A lone valine stood out in an otherwise polar stretch of loop on the target, 2-oxo-4-hydroxy-4-carboxy-5-ureidoimidazoline decarboxylase from Gammaproteobacteria. Variants of a 93-residue minibinder against this site were each compared with the best design so far, the baseline. All structures and effects on binding were computed rather than measured.

Target sequence: MLITELNALQPQAAHSAFMQCCTANAWVVRMVAAMPYNNLVALTAQADISWQNLTEADYLQAFEGHPKIGDVSSLREKYRSTEKIAAGEQSGVNTATEQALSELKQLNDDYQEKFGFIFIVCATGKTATQMLAILVKRYANNRTEEIINAAEEQRKILQLRIEKMMAAAAPITPASNVKES

Starting binder: GFLRFLEIILEMLMLFGIADVEESDDGDEVRFTLPGNPLPVVVYIRLDGEDLVVVVYPASVDPDEVDIEHDGRTLSPDEAFDYLLEQMLEYMQ

This is the structural model for those sequences.
Amino acid sequence: MLITELNALQPQAAHSAFMQCCTANAWVVRMVAAMPYNNLVALTAQADISWQNLTEADYLQAFEGHPKIGDVSSLREKYRSTEKIAAGEQSGVNTATEQALSELKQLNDDYQEKFGFIFIVCATGKTATQMLAILVKRYANNRTEEIINAAEEQRKILQLRIEKMMAAAAPITPASNVKES
Amino acid sequence: GFLRFLEIILEMLMLFGIADVEESDDGDEVRFTLPGNPLPVVVYIRLDGEDLVVVVYPASVDPDEVDIEHDGRTLSPDEAFDYLLEQMLEYMQ
Repeated sequence: MLITELNALQPQAAHSAFMQCCTANAWVVRMVAAMPYNNLVALTAQADISWQNLTEADYLQAFEGHPKIGDVSSLREKYRSTEKIAAGEQSGVNTATEQALSELKQLNDDYQEKFGFIFIVCATGKTATQMLAILVKRYANNRTEEIINAAEEQRKILQLRIEKMMAAAAPITPASNVKES
Repeated sequence: GFLRFLEIILEMLMLFGIADVEESDDGDEVRFTLPGNPLPVVVYIRLDGEDLVVVVYPASVDPDEVDIEHDGRTLSPDEAFDYLLEQMLEYMQ
């Protein structure tokens, strides 16, 4: 999306666009209120300004904006009967990576139980082993420290999402939904 | 096997809080349609002997127009895991 296209959005459409970057309503309202934006640099700078002085409730609202895993039991059942399933039970992924992933899954559950919110990390460019090392360190924190750490990671994520939103081409109207005379 | 590899991929998806998985099935290939940022993405995986052919593409692309030979990679399961993790992080965060 071009900055000129963002600035041309009606308030409700602008609100929806910023909600895709971060689900904290207080942040979204601040971003809409600061429109129009001169350029991408002004937009990303305001995103950091809008992130300042949010409450714990605002941060928790941002953390809840992550997608939830769907039910995969149908996938497991569908492939159970094929000859390819019968050919082996090993994944072919190296043992250290599988072990790191299993430990991440367990410690992620423990983290959520301890802190009352999900583990937030800007994971771009990280391996499963690197993410495990980060989670182990952060699990040891007290909740006050950890909210600050999670909020900083969420800030990095919303900045990545803004960059992706502004780098995306303009939406193409589907031909099946448009009738021309 | 292929099911166990798919379970590992799904465990990876759980770490990112990914909720919506849509699948299609031809016995030796699978497609996951995942909520991307900003747009949904498709993860395509096909079994090829002991290896996997993998590609990640925007859900707006017609599957019949995806050039698997050009855009896909034939990788060992271990390499496929690393590649899919990298691609998913680029599209989904």

## Variant 1: p.Gln93Ile

The binder's last residue, Gln93, hydrogen-bonded to the backbone of target Ala123 and, through its own backbone, to target Arg161. With p.Gln93Ile, predicted affinity fell. No reliable pose emerged. An isoleucine side chain cannot hydrogen-bond, and on this baseline that loss apparently went uncompensated.

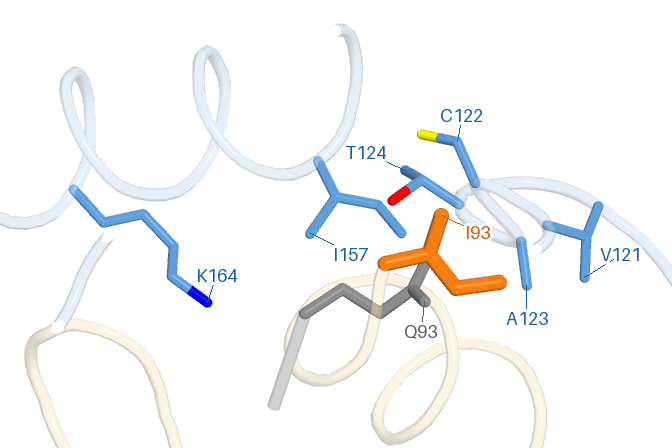
The p.Gln93Ile variant is laid onto the earlier pose, with the old side chain gray, the new one orange, and target residues including Ala123 and Ile157 blue. Only one of the repeated predictions is pictured each time, with dashes for its possible hydrogen bonds; the discussion ignores those that don't recur across predictions.

## Variant 2: p.Glu7Lys

Glu7, in the binder's first helix, formed a salt bridge with target Arg76. In the p.Glu7Lys variant, predicted recognition of the target was poorer than in the baseline. The binder could not be placed with confidence, but reversing the charge probably turned attraction into repulsion.

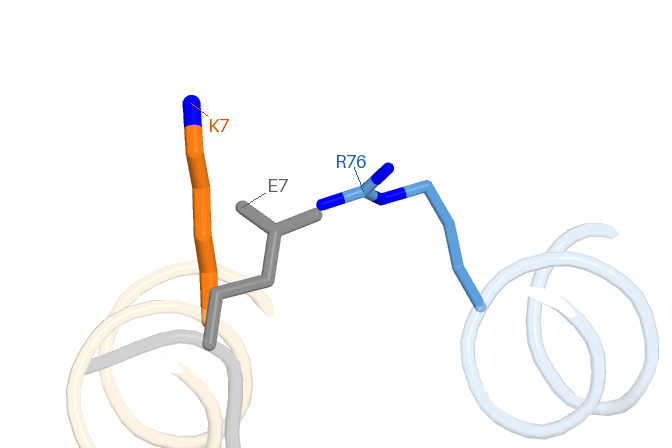
The p.Glu7Lys variant is laid onto the earlier pose, with target Arg76.

## Variant 3: p.Ile18Leu

Binder loop residue Ile18 only grazed the target loop from Pro67 to Gly70. The p.Ile18Leu variant's modelled engagement likely remained steady, and the baseline was kept. Leucine brushed target Gly70 and Val72, suggesting that neither isomer contributed much.

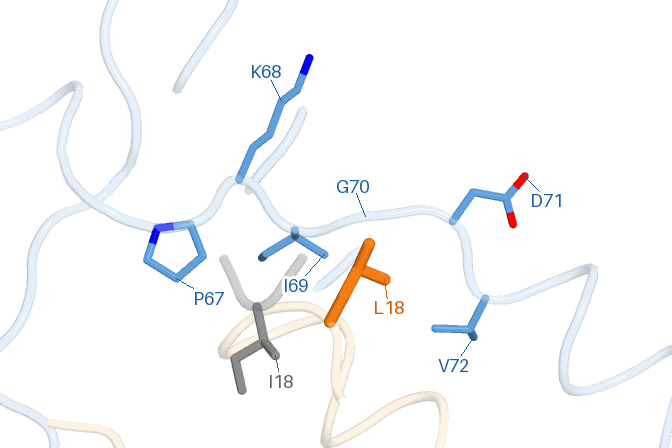
The p.Ile18Leu change is shown with target Pro67 through Val72.

## Variant 4: p.Arg4Glu

Arg4, early in the binder's first helix, lay against target Glu89, Gln90 and Ser91. As a result of p.Arg4Glu, computed affinity decreased. The pose was uncertain, though a new carboxylate beside target Glu89 would plausibly be repelled.

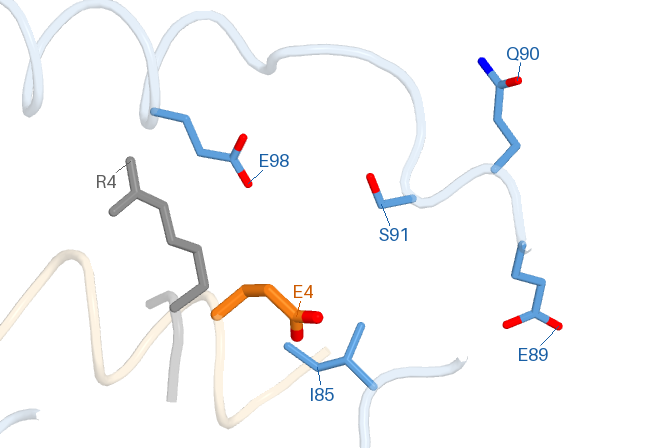
The p.Arg4Glu change appears with target Glu89, Gln90 and Ser91.

## Variant 5: p.Ala19Trp

The binder's small loop residue Ala19 rested on target Pro67. With p.Ala19Trp introduced, predicted affinity fell. No dependable model of the complex resulted. The indole may have been too large for a space that had held a methyl group.

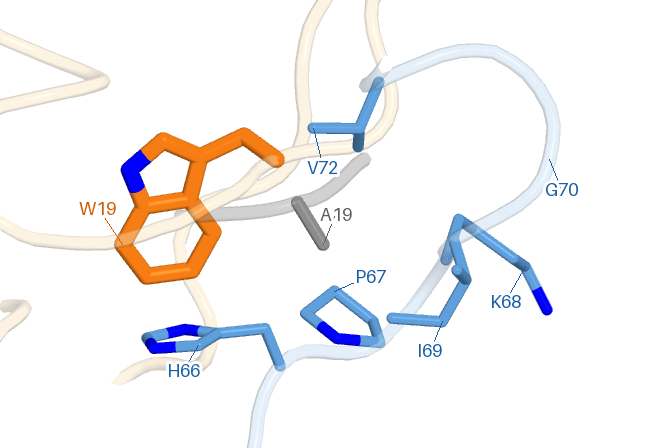
The p.Ala19Trp change is drawn with target His66 through Gly70 and Val72.

## Variant 6: p.Leu15Ile

Leu15, in the binder's first helix, made a hydrophobic contact with target Leu104. Under p.Leu15Ile, predicted binding was worse. The new contacts were unresolved. Isoleucine branches nearer the backbone, which could have spoiled the fit despite its similar size and hydrophobicity.

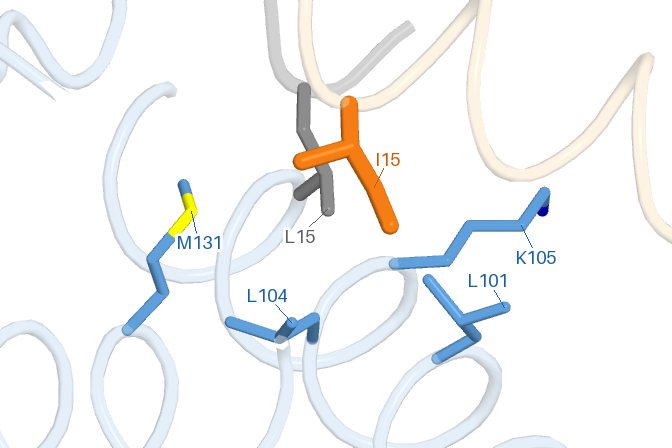
The p.Leu15Ile change is shown with target Leu101, Leu104, Lys105 and Met131.

## Variant 7: p.Glu11Val

Glu11, in the same binder helix, made only glancing contact with target Lys105. With p.Glu11Val, expected affinity dropped. There was no trustworthy pose. Opposite charges attract even without close packing, so the glutamate may have mattered more than it appeared; valine also suits helices poorly.

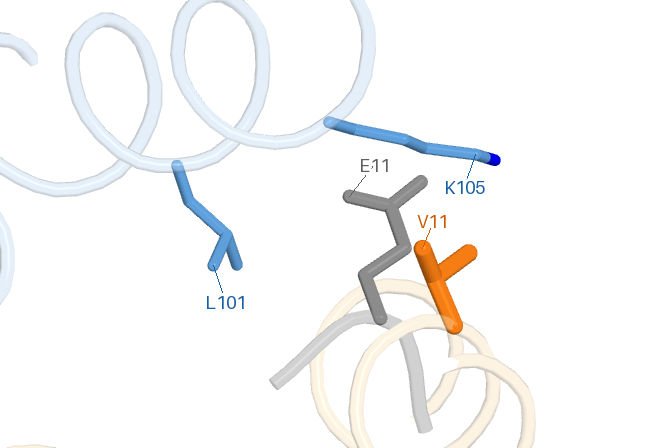
The p.Glu11Val variant is laid onto the earlier pose, with target Leu101 and Lys105.

## Variant 8: p.Phe5Trp

Phe5, in the binder's first helix, leaned on the target's loop valine, Val93. In the p.Phe5Trp variant, computed recognition was poorer than in the baseline. The binder's placement was unclear, but the larger ring system may have crowded that loop.

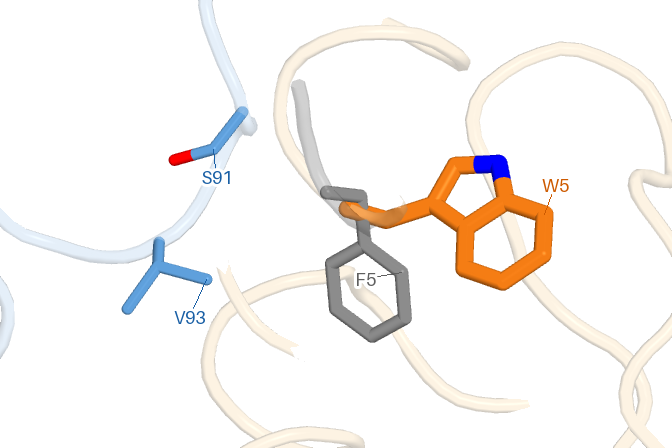
The p.Phe5Trp variant is laid onto the earlier pose, with target Ser91 and Val93.

## Variant 9: p.Phe81Tyr

From the binder's second helix, Phe81 nestled against target Val93, Thr97 and Leu101. The p.Phe81Tyr variant's modelled engagement likely faded, leaving the starting design as the baseline. No firm pose emerged. Tyrosine adds only a hydroxyl, which was perhaps costly to bury in this largely nonpolar patch.

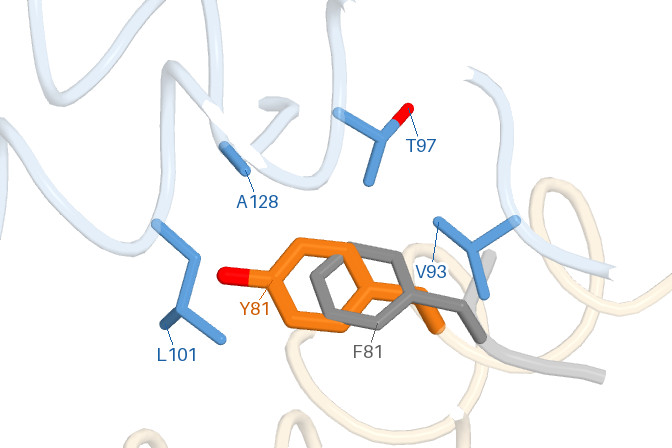
The p.Phe81Tyr change appears with target Val93, Thr97, Leu101 and Ala128.

## Variant 10: p.Leu85Phe

One helical turn along, binder Leu85 touched target Thr127. As a result of p.Leu85Phe, predicted affinity increased, and the variant became the baseline.

The ring kept Thr127 and also reached target Lys126, Ala128 and Met131, probably filling space that leucine had left open. The pose shifted too: binder Met12 met target Leu101, and the backbone of binder Gln93 hydrogen-bonded to target Lys164. Binder Phe16 and Leu89 parted from target Met131 and Thr124, respectively.

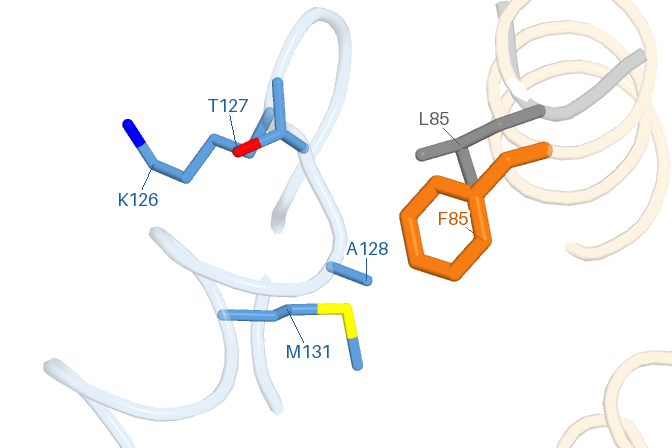
The p.Leu85Phe change is shown with target Lys126, Thr127, Ala128 and Met131.

## Variant 11: p.Met12Tyr

Met12, in the binder's first helix, now lay on target Leu101. With p.Met12Tyr introduced, predicted affinity fell sharply. The complex could not be modelled reliably. A flexible methionine presumably fitted where a rigid ring with a polar tip could not.

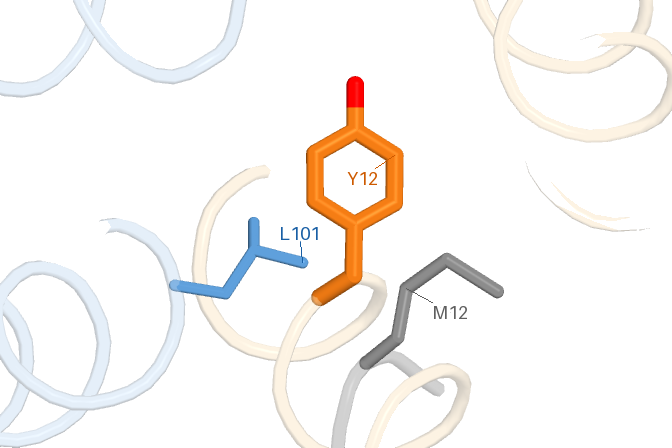
The p.Met12Tyr change is drawn with target Leu101.

## Variant 12: p.Phe5Thr/p.Asn37Trp

Binder Phe5 contacted target Val93, while binder loop residue Asn37 lay against target Arg161. Under p.Phe5Thr/p.Asn37Trp, predicted binding was essentially unaffected, and neither change was kept.

Thr5 hydrogen-bonded to the backbone of target Ser91. Trp37 did so to that of target Gln20, and pressed against Gln20, Arg161 and Lys164. In the shifted pose, binder Ile8 reached target Val93, and binder Glu90 formed a salt bridge with target Lys164. These gains may have offset the lost phenyl ring, but the changes' separate effects were unknown.

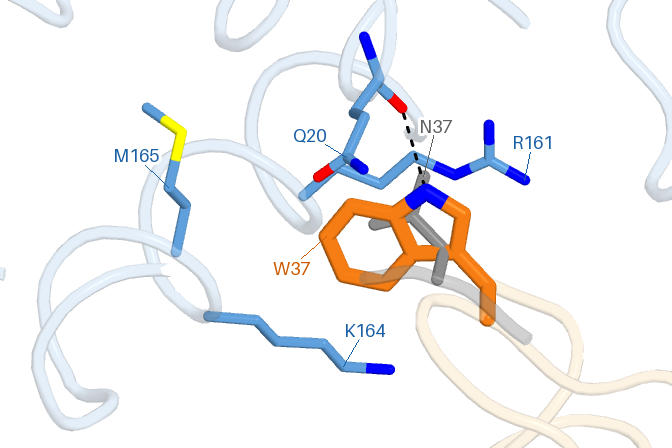
The p.Asn37Trp change appears with target Gln20, Arg161, Lys164 and Met165.

## Variant 13: p.Ile8Asn

Ile8, in the binder's first helix, sat against target Glu98. With p.Ile8Asn, computed affinity dropped steeply. No convincing pose remained. Even glutamate has a nonpolar stem, and target Val93 and Leu101 were nearby, so a short polar side chain probably weakened hydrophobic packing.

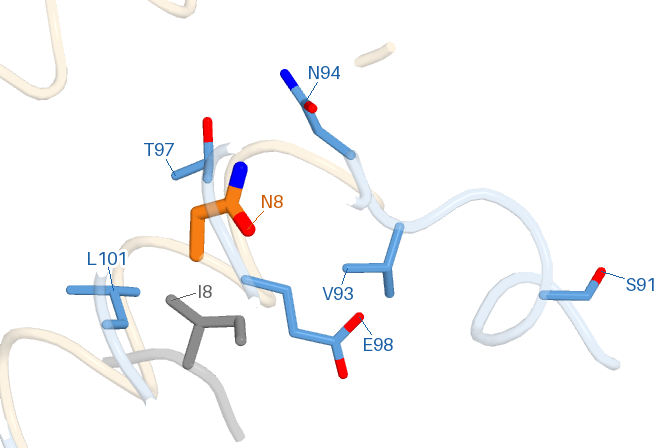
The p.Ile8Asn change is shown with target Val93, Glu98 and Leu101.

## Variant 14: p.Leu6Val

Leu6, also in the binder's first helix, touched target Tyr79. In the p.Leu6Val variant, predicted recognition about equalled that of the baseline, which was retained. The shorter valine made no lasting target contact, suggesting that this one was dispensable.

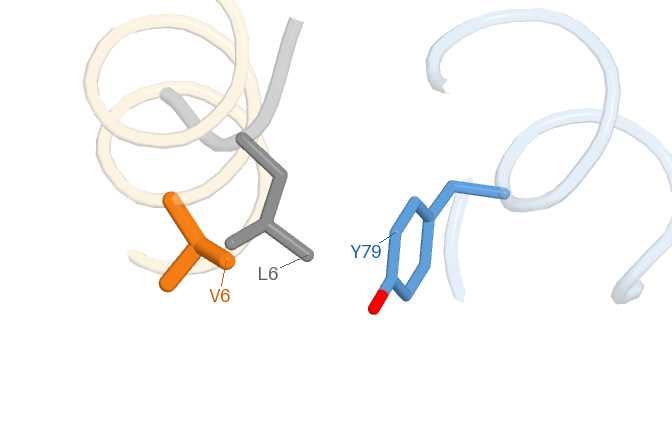
The p.Leu6Val change is drawn with target Tyr79.

## Variant 15: p.Leu3Glu/p.Ala19Val

In this baseline, Leu3 of the binder's first helix rested on target Glu83, and binder Ala19 skimmed target Gly70 and Leu75. The p.Leu3Glu/p.Ala19Val variant's modelled engagement likely intensified, and both changes were carried forward.

Glu3 lay against target Thr82, while Val19 just reached target Val72. These sparse contacts did not explain the gain, and neither change could be credited alone.

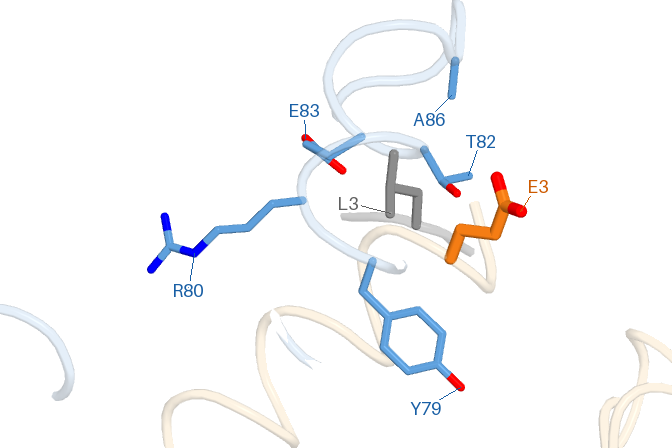
The p.Leu3Glu change appears with target Tyr79, Arg80, Thr82 and Glu83.

## Variant 16: p.Asn37Leu

Binder loop residue Asn37 still contacted target Arg161. As a result of p.Asn37Leu, predicted affinity increased, and the change joined the baseline.

Leu37 only brushed target Pro67, so the benefit was probably indirect. The backbone of binder Met92 gained a hydrogen bond to target Arg161, binder Gln93 met target Leu160, and binder Glu7 no longer sat close to the like charge of target Glu83. Binder Glu3 and Met14 lost touch with target Thr82 and Arg76, respectively.

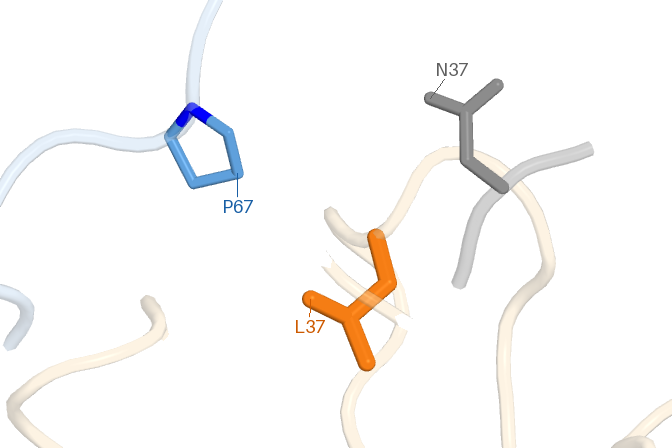
The p.Asn37Leu change is shown with target Pro67, the old binder laid onto the new pose.

## Variant 17: p.Gln93Ile

Binder Gln93 now lay against target Cys122 and Leu160, hydrogen-bonding to the backbone of target Ala123 and, through its own backbone, to target Lys164. With p.Gln93Ile introduced, predicted affinity rose, and the change was kept.

Ile93 settled against Ile157, Leu160 and Arg161 on a target helix. Binder Glu23 gained a salt bridge with target Arg76, binder Met92 reached target Pro67, and binder Met14 moved from target Val72 to Gly70. The same change had been unfavorable in the starting design. The intervening changes had plausibly positioned the terminus where hydrophobic packing could repay the lost hydrogen bonds.

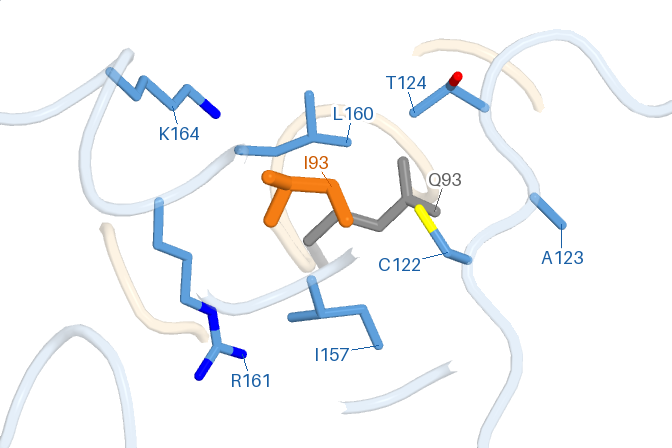
The p.Gln93Ile change is drawn with target Ala123, Ile157, Leu160 and Arg161.

## The resulting design

The best design, p.Leu3Glu/p.Ala19Val/p.Asn37Leu/p.Leu85Phe/p.Gln93Ile, was predicted to bind far better than the start, and its interface was modelled with confidence.

Final binder: GFERFLEIILEMLMLFGIVDVEESDDGDEVRFTLPGLPLPVVVYIRLDGEDLVVVVYPASVDPDEVDIEHDGRTLSPDEAFDYLFEQMLEYMI

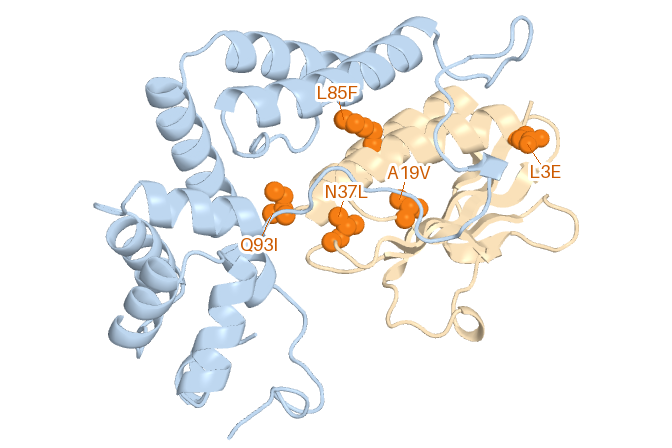
The whole final complex shows the target in pale blue, the binder in pale orange, and side chains differing from the start as orange spheres.

## What the predictions favored

The predictions favored closely fitted nonpolar side chains on both binder helices. Binder Phe5, Ile8, Met12, Leu15 and Phe81 covered the target surface around Val93, Glu98, Leu101 and Leu104. Phenylalanine was preferred to leucine at binder position 85, facing target Lys126, Thr127, Ala128 and Met131. Leucine was favored at binder position 37, and isoleucine at 93, against target Ile157 and Leu160, once the other changes were present.

Around this core, the models favored complementary charges: binder Arg4 near target Glu89, Glu11 near target Lys105, and Glu23 near target Arg76 and Lys78. Backbone hydrogen bonds also joined binder Met14 and Val19 to the target loop from Gly70 to Ser73, and binder Asp78 to target Gly92. Binder positions 6 and 18 tolerated conservative changes.

The predictions argued against reversing the binder's charge at positions 4 or 7, or placing valine at 11, isoleucine at 15, tryptophan at 5 or 19, or tyrosine at 81. They weighed most heavily against asparagine at 8 and tyrosine at 12.